Biochemist: The target is a restriction endonuclease from an unclassified Arcobacter, possibly just one domain of it: MYNCSNIVIDFEVKVYEKVDSSDKYLDLLVYELEKPDNKYAIEFKAPMKSASGNSNQTKTRKKIYKDIARLSYLKEHNKHIINGYFFMITDEKPYFNASTKRDNTFNTSNGHSGNLSSFRNHYKLKNTFNFDFIWENIDENSIVGKFAWLKCIKV

The starting design is an 85-residue minibinder: MSNKAFVKSAIDFAKKYLLFIIFGEGEPDPEEAKEQIEKIYKYLSSEKGKKLSKEERKKLKFAALILLIYYKKYDLRGKRIIFKI

A model of the two together, with the target as the first chain:
């Protein structure tokens, strides 16, 4: 039985200051109040259409890989980080549809297998792994609108 | 209800589901998760929702995302729930 009063969620936690000079904050840090040495790091993206148009999808795709790389950095360099989790939700089809772009380095399309090679040196990663972009609700007409979401990427 | 209060309520609600996702314990109600997702989506599309700060929108999107992940995991445990758009 979970007791929500024992769970702490800290937002915008400064954890990247040694590897990023201007983008130092983790979205969420989660832990049990009585087990503060066992923490879970969460980064997420929720790019959504606005009245002014779509998000900057090329830049955001790179930031998605950066987020996953930064979670890997935390797990490798901070003994209190048990796991990292990346979550994403969007209403912009180019994130999950097949890419027609020549540069496929930060591809997030459904079924694509990505890796962290572009960020390995910057984030001092000893190991890289492949992770799959598995998008859900990409062909559905749901009550939650036309949002698709990524199957969580566990680091 | 103010934007601030709605956001806090949504985050507090999502904690139960986040706890299950991370620790694998408990079985919070999937139908309540679905109802809350609908409430958050409706709020984001409302006139009040248009006035949410960037931070407030990010929190609501995170809460909805956690609830969607839980709802999908529940669906995959062998129940035949068709997630419709």
């Amino acid at each position: 039985m979970y007791n929500c009063s024992n769970i702490v969620i800290d937002f915008e936690v400064k954890v990247y200051e040694k590897v990023d000079s201007s983008d130092k904050y983790l979205d969420l840090l989660v832990y049990e109040l009585e087990k503060p040495d066992n923490k879970y790091a969460i980064e997420f993206k929720a790019p959504m259409k606005s009245a002014s148009g779509n998000s900057n999808q090329t830049k955001t795709r790179k930031k998605i890989y950066k987020d996953i790389a930064r979670l890997s950095y935390l797990k490798e360099h901070n003994k209190h980080i048990i796991n990292g989790y990346f979550f994403m939700i969007t209403d912009e089809k180019p994130y999950f549809n097949a890419s027609t772009k020549r540069d496929n380095t930060f591809n997030t399309s459904n079924g694509h297998s990505g890796n962290l090679s572009s960020f390995r040196n910057h984030y001092k990663l000893k190991n890289t792994f492949n992770f799959d972009f598995i998008w859900e609700n990409i062909d559905e007409n749901s009550i939650v609108g036309k949002f698709a979401w990524l199957k969580c990427i566990k680091v | 209800m103010s934007n601030k209060a709605f956001v806090k309520s949504a985050i507090d609600f999502a904690k139960k589901y986040l706890l299950f996702i991370i620790f694998g314990e408990g079985e919070p109600d999937p139908e309540e998760a679905k109802e809350q997702i609908e409430k958050i989506y409706k709020y984001l599309s409302s006139e009040k929702g248009k006035k949410l700060s960037k931070e407030e929108r990010k929190k609501l999107k995170f809460a909805a995302l956690i609830l969607l992940i839980y709802y999908k995991k529940y669906d995959l445990r062998g129940k035949r729930i068709i997630f419709k758009i």

Where do they meet?

Structural biologist: Mostly on hydrophobic strands of the target. Binder helix 1 covers target Ile7, Ile9, Val30 and Tyr40, while helix 4 covers target Leu28, Phe44, Phe87 and Ile89. Target loops add the acidic Glu12 and Asp27. All the structures and binding effects we discuss are computed predictions, not experimental measurements.

Biochemist: What does K58R+F62Y+K72L do to the binder?

Structural biologist: In helix 4, Lys58 forms salt bridges with target Glu12 and Asp27, and Phe62 touches target Leu28 and Phe44. The binder's loop residue Lys72 has no steady partner. By the model, this design is about as likely to bind as the start, which stays. The pose shifts, Tyr62 hydrogen-bonds to both target acids, Arg58 pairs only with target Glu12, and Leu72 meets target Trp149. Gains and losses may cancel.

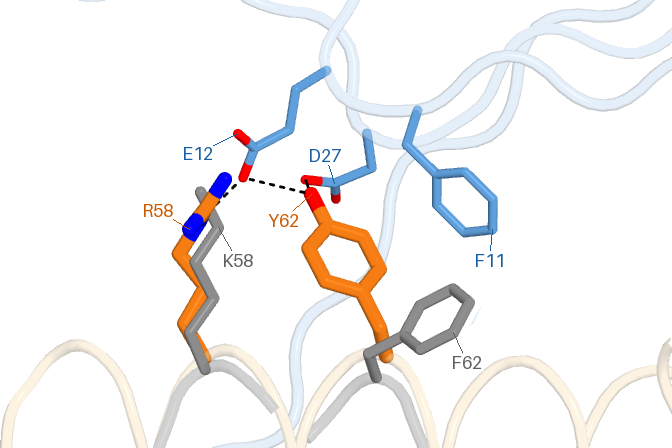
F62Y and K58R near target Phe11, Glu12 and Asp27, with the old binder overlaid on the new pose, old side chains gray, new ones orange and target residues blue. The close-ups each come from a single predicted structure, whose polar contacts are dashed; the text counts only contacts that most of the models share.

Biochemist: And F62Y alone?

Structural biologist: That adds just a hydroxyl to the ring lying against target Leu28 and Phe44. The model rates it far more likely to bind, making it the best design so far. In a shifted pose, Tyr62 keeps those contacts, adds target Phe11 and hydrogen-bonds to target Glu12 and Asp27. Tyrosine probably suits this boundary between hydrophobic and acidic surface, and the earlier companion replacements apparently masked its benefit.

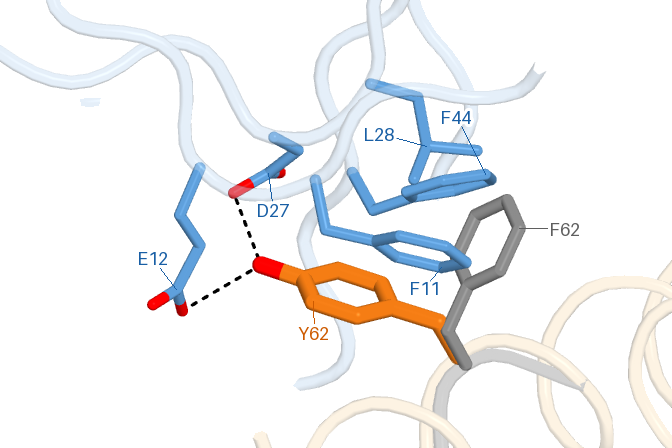
F62Y among target Phe11, Glu12, Asp27, Leu28 and Phe44, with the old binder overlaid.

Biochemist: What about K16R+E25P+I66K on that background?

Structural biologist: Binder Lys16 grazes target Cys4, loop residue Glu25 hydrogen-bonds to the backbone of target Tyr2, and Ile66 brushes target Leu28 and Phe44. Binding becomes less likely, by the model. The binder sits differently, with Lys66 against target Phe11 and no steady contact for Arg16 or Pro25. The lost hydrogen bond or a charge near hydrophobic surface could be responsible.

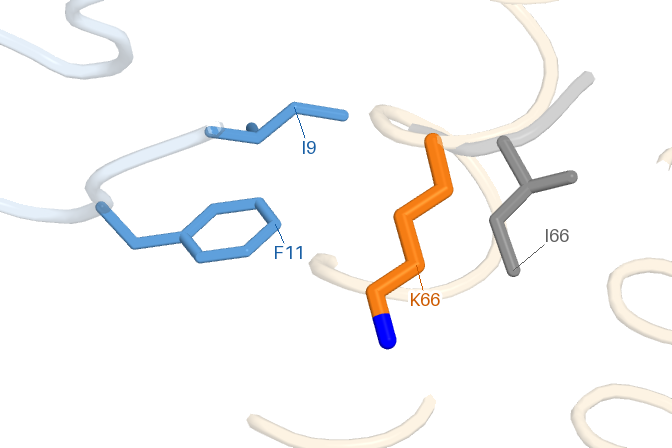
I66K near target Ile9 and Phe11, with the old binder overlaid.

Biochemist: How does I22F fare?

Structural biologist: Ile22, in binder helix 1, rests against target Ile42 and Tyr85. With phenylalanine, the design is predicted to be far less likely to bind. No reliable pose emerges, so I can only infer that the ring is too bulky there.

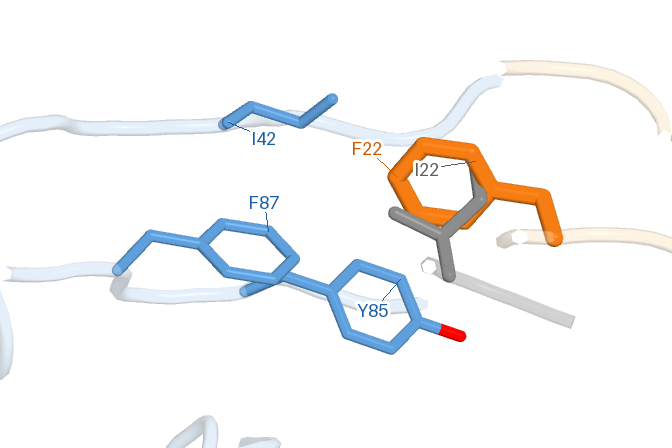
I22F beside target Ile42, Tyr85 and Phe87.

Biochemist: And L19A+K58R+I69V?

Structural biologist: Binder Leu19 touches target Tyr2 and Ile7, Lys58 pairs with target Glu12, and Ile69 contacts target Phe44 and Phe87. This combination is more likely to bind, by the model, and becomes the best design so far. Ala19 retains target Tyr2, Arg58 keeps the salt bridge, and Val69 adds target Ile89. Smaller side chains may let both helices settle better, though no single replacement can take the credit.

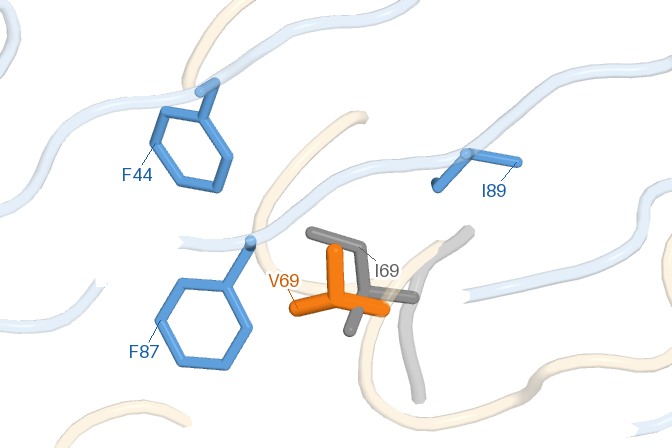
I69V with target Phe44, Phe87 and Ile89.

Biochemist: What happens with K15E+L65V+L68M?

Structural biologist: Lys15, in binder helix 1, lies along target Cys4, Ile7 and Ile9 and hydrogen-bonds to that Ile7's backbone. In helix 4, Leu65 touches target Phe44, and Leu68 skims target Ile89 and Trp149. The model finds binding far less likely and cannot place the binder confidently. Glutamate cannot donate lysine's hydrogen bond, which is one possible cause.

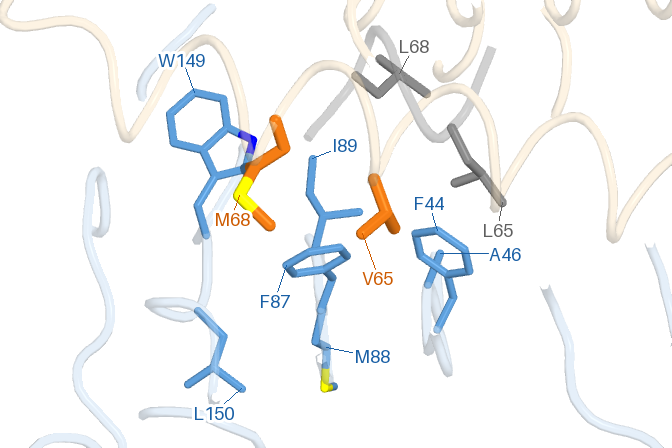
L65V and L68M near target Phe44, Phe87, Ile89 and Trp149.

Biochemist: And Y62K+K72L+R77N?

Structural biologist: Binder Tyr62 bonds to target Glu12 and Asp27. In the loop after helix 4, Lys72 now rests on target Trp149, and Arg77 hydrogen-bonds to the backbone of target Val144. This design is far less likely to bind, by the model, and has no dependable pose. Losing the tyrosine is a plausible cause, but the loop replacements may contribute.

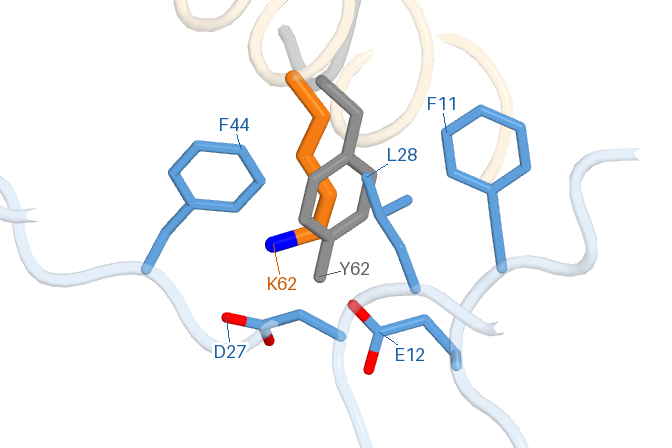
Y62K among target Phe11, Glu12, Asp27, Leu28 and Phe44.

Biochemist: What does K73Y do?

Structural biologist: Lys73 sits in a binder loop without a steady target partner. The predicted chance of binding hardly moves, and the replacement is not kept. Tyr73 finds no lasting contact either, which probably explains why.

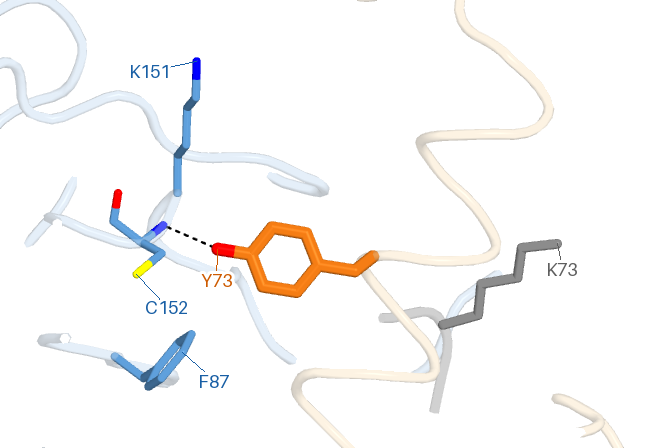
K73Y with target Phe87, Lys151 and Cys152, with the old binder overlaid.

Biochemist: And I85L?

Structural biologist: Ile85 ends the binder chain and has no stable hold on the target. The model considers binding about equally likely, so isoleucine stays. Leucine likewise seems to remain outside the interface.

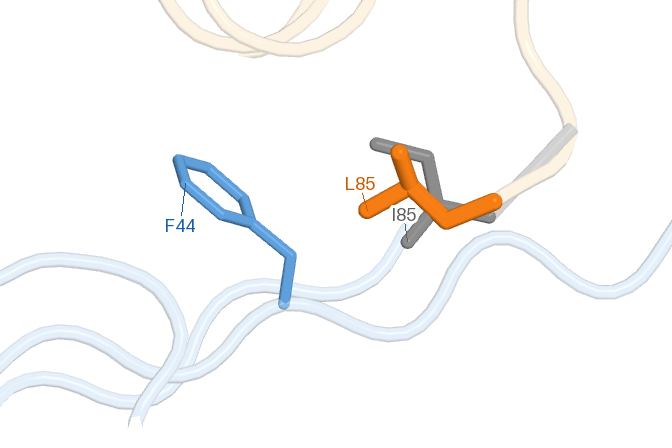
I85L shown with target Phe44.

Biochemist: How about E25D+Y62W+L68I?

Structural biologist: Binder Glu25 touches target Tyr2, Tyr62 bonds to both target acids, and Leu68 lightly contacts target Ile89 and Trp149. By the model, the result is less likely to bind. Asp25 keeps its partner, and Ile68 gains a backbone hydrogen bond to target Trp149. Trp62 preserves much of the packing but hydrogen-bonds only to target Glu12, so the missing bond to target Asp27 may matter.

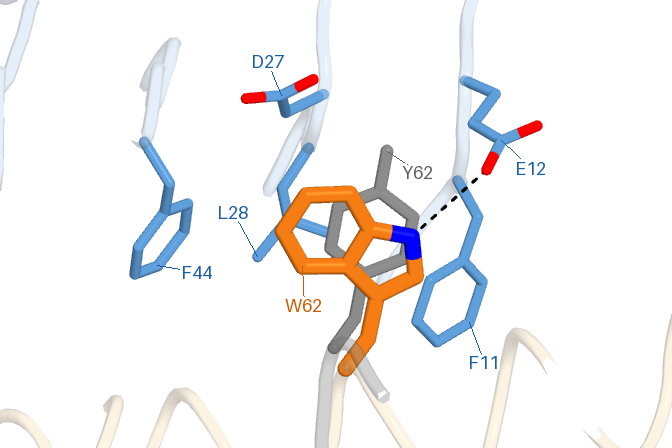
Y62W among target Phe11, Glu12, Asp27, Leu28 and Phe44.

Biochemist: What comes of K15M?

Structural biologist: Binder Lys15 combines packing against target Cys4, Ile7 and Ile9 with its bond to the target backbone. Methionine leaves the design far less likely to bind, by the model, with no trustworthy pose. It offers a similarly long chain without the charged amino group, suggesting that lysine's tip is important.

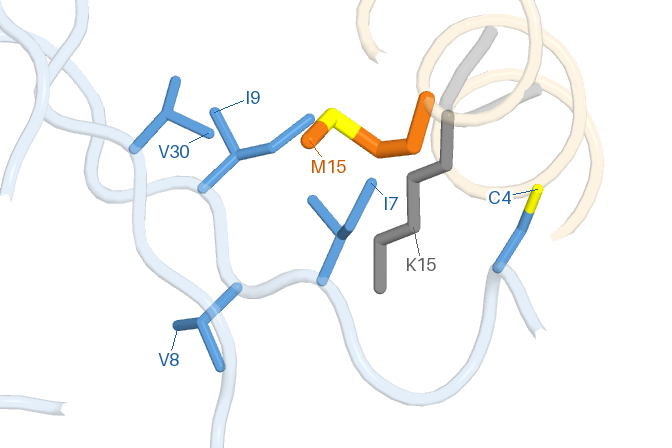
K15M laid onto the earlier pose, near target Cys4, Ile7 and Ile9.

Biochemist: And L76P?

Structural biologist: Leu76, in a binder loop, leans on target Phe147. Binding is predicted to be about as likely as before, and leucine stays. Pro76 keeps that contact, which may suffice, although binder Arg80 loses its salt bridge to target Asp91.

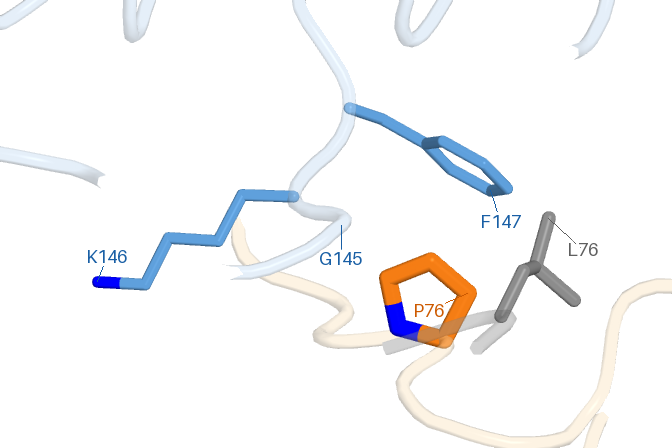
L76P beside target Gly145, Lys146 and Phe147.

Biochemist: What about A19G?

Structural biologist: Ala19, in binder helix 1, touches target Tyr2. The model sees no real change in the likelihood of binding, so alanine remains. Gly19 only grazes target Tyr2 and Ile7, implying that the methyl group contributes little.

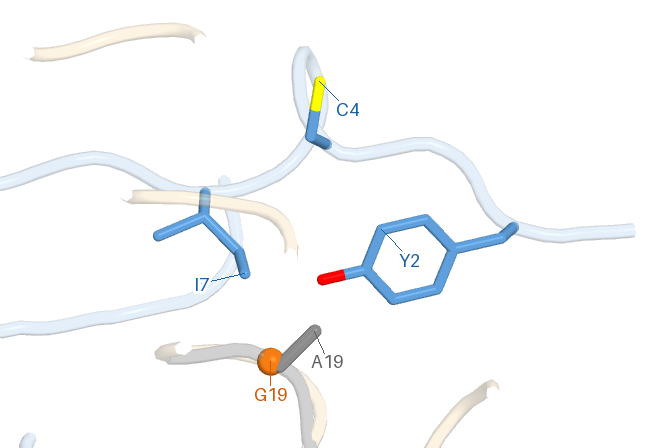
A19G near target Tyr2, Cys4 and Ile7.

Biochemist: And I22D+L65W+K84I?

Structural biologist: Binder Ile22 now nestles against target Val30, Tyr40 and Tyr85, Leu65 meets target Phe44, and loop residue Lys84 has no steady partner. Binding is far less likely, by the model. In a different pose, Asp22 merely brushes target Cys4 and Ser5, Trp65 meets target Phe11, Glu12, Asp27 and Leu28, and Ile84 stays free. Charge in a hydrophobic patch and extra bulk could each disrupt the fit.

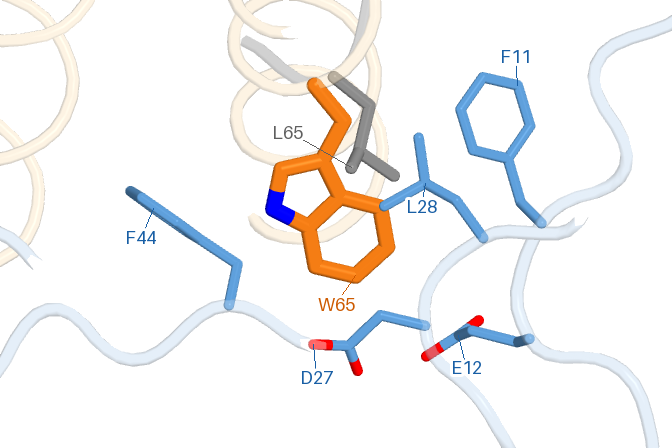
L65W near target Phe11, Glu12, Asp27 and Leu28, with the old binder overlaid.

Biochemist: How does K16E compare?

Structural biologist: Lys16, in binder helix 1, contacts target Cys4. The design is about as likely to bind, by the model, and is not adopted. Glu16 makes no steady contact, so that interaction looks dispensable.

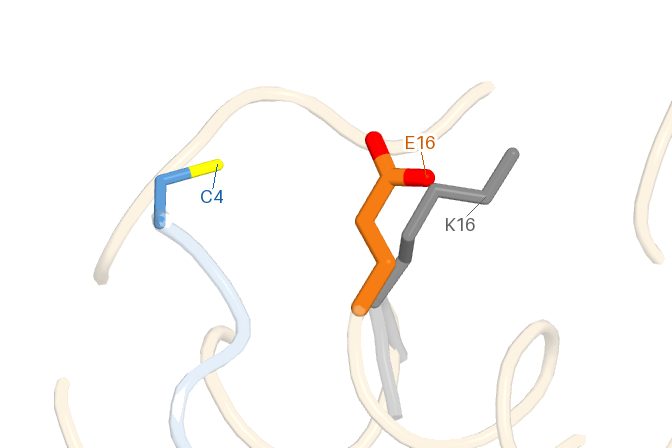
K16E beside target Cys4.

Biochemist: And K59Y?

Structural biologist: Lys59, in binder helix 4, lies against target Phe11. The modelled chance of binding stays level, and lysine is retained. Tyr59 touches the same ring, so either side chain can apparently supply this packing.

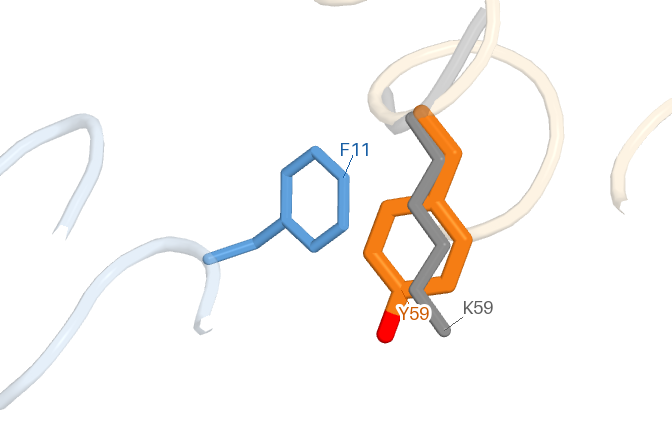
K59Y beside target Phe11.

Biochemist: What does K72R do?

Structural biologist: The binder's loop residue Lys72 rests on target Trp149. Arginine leaves binding roughly as likely, by the model, and is not carried forward. It keeps that contact and adds a salt bridge to target Glu136, perhaps worth little because water competes for both charges.

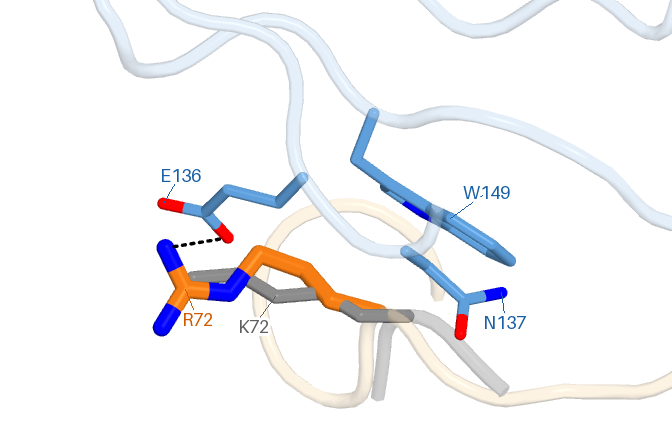
K72R near target Glu136, Asn137 and Trp149.

Biochemist: And K72L?

Structural biologist: This replaces the same lysine on target Trp149 with a branched, uncharged side chain. The model makes the design less likely to bind. Leu72 touches target Ile89 and Trp149, but the pose shifts and binder Arg80 loses target Asp91. L76P loses that bridge without penalty, so the contacts do not fully explain the drop.

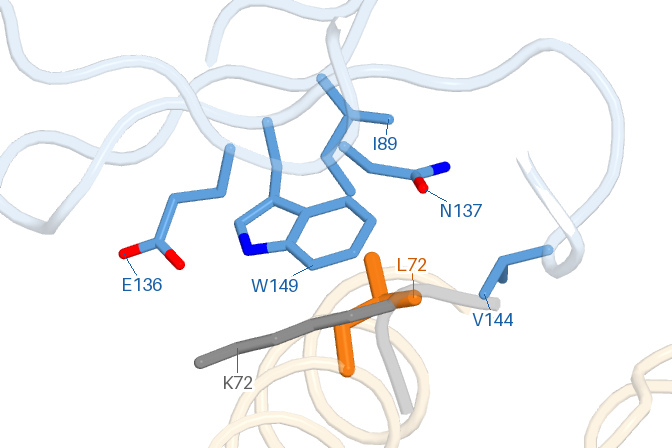
K72L near target Ile89, Glu136 and Trp149.

Biochemist: Which design comes out best overall?

Structural biologist: The one carrying L19A+K58R+F62Y+I69V, which has a confidently predicted interface and, by the model, is far more likely to bind than the start: MSNKAFVKSAIDFAKKYLAFIIFGEGEPDPEEAKEQIEKIYKYLSSEKGKKLSKEERRKLKYAALILLVYYKKYDLRGKRIIFKI

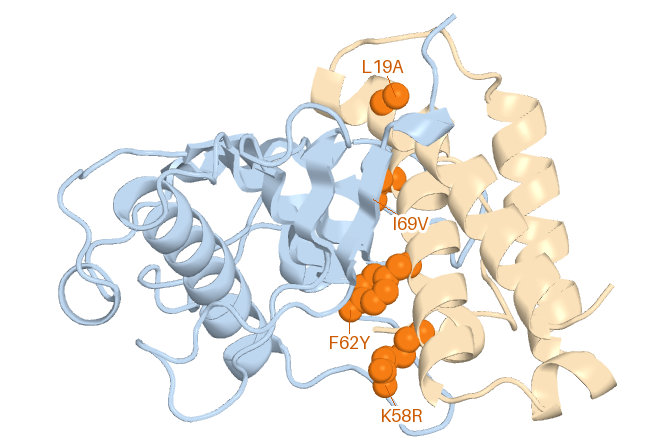
The final complex, with the target pale blue, the binder pale orange and side chains that differ from the start as orange spheres.

Biochemist: So what does this target want from a binder?

Structural biologist: The predictions favor two helices covering its hydrophobic strands, anchored by well-placed hydrogen bonds. The clearest preferences are tyrosine at binder position 62, whose ring packs while its hydroxyl reaches target Glu12 and Asp27; lysine at 15, bonding to the backbone of target Ile7; and a compact hydrophobic residue such as isoleucine at 22. Binder position 72 favors lysine or arginine against target Trp149. The binder's Ala19, Arg58 and Val69 are supported only as a group, while positions 16, 59, 73, 76 and 85 tolerate the single replacements tried.

The predictions argue against phenylalanine at binder position 22, methionine at 15 and leucine at 72. Less certainly, because the evidence comes from combined replacements, they also disfavor charge at 22 or 66, extra bulk at 65, and lysine or tryptophan at 62.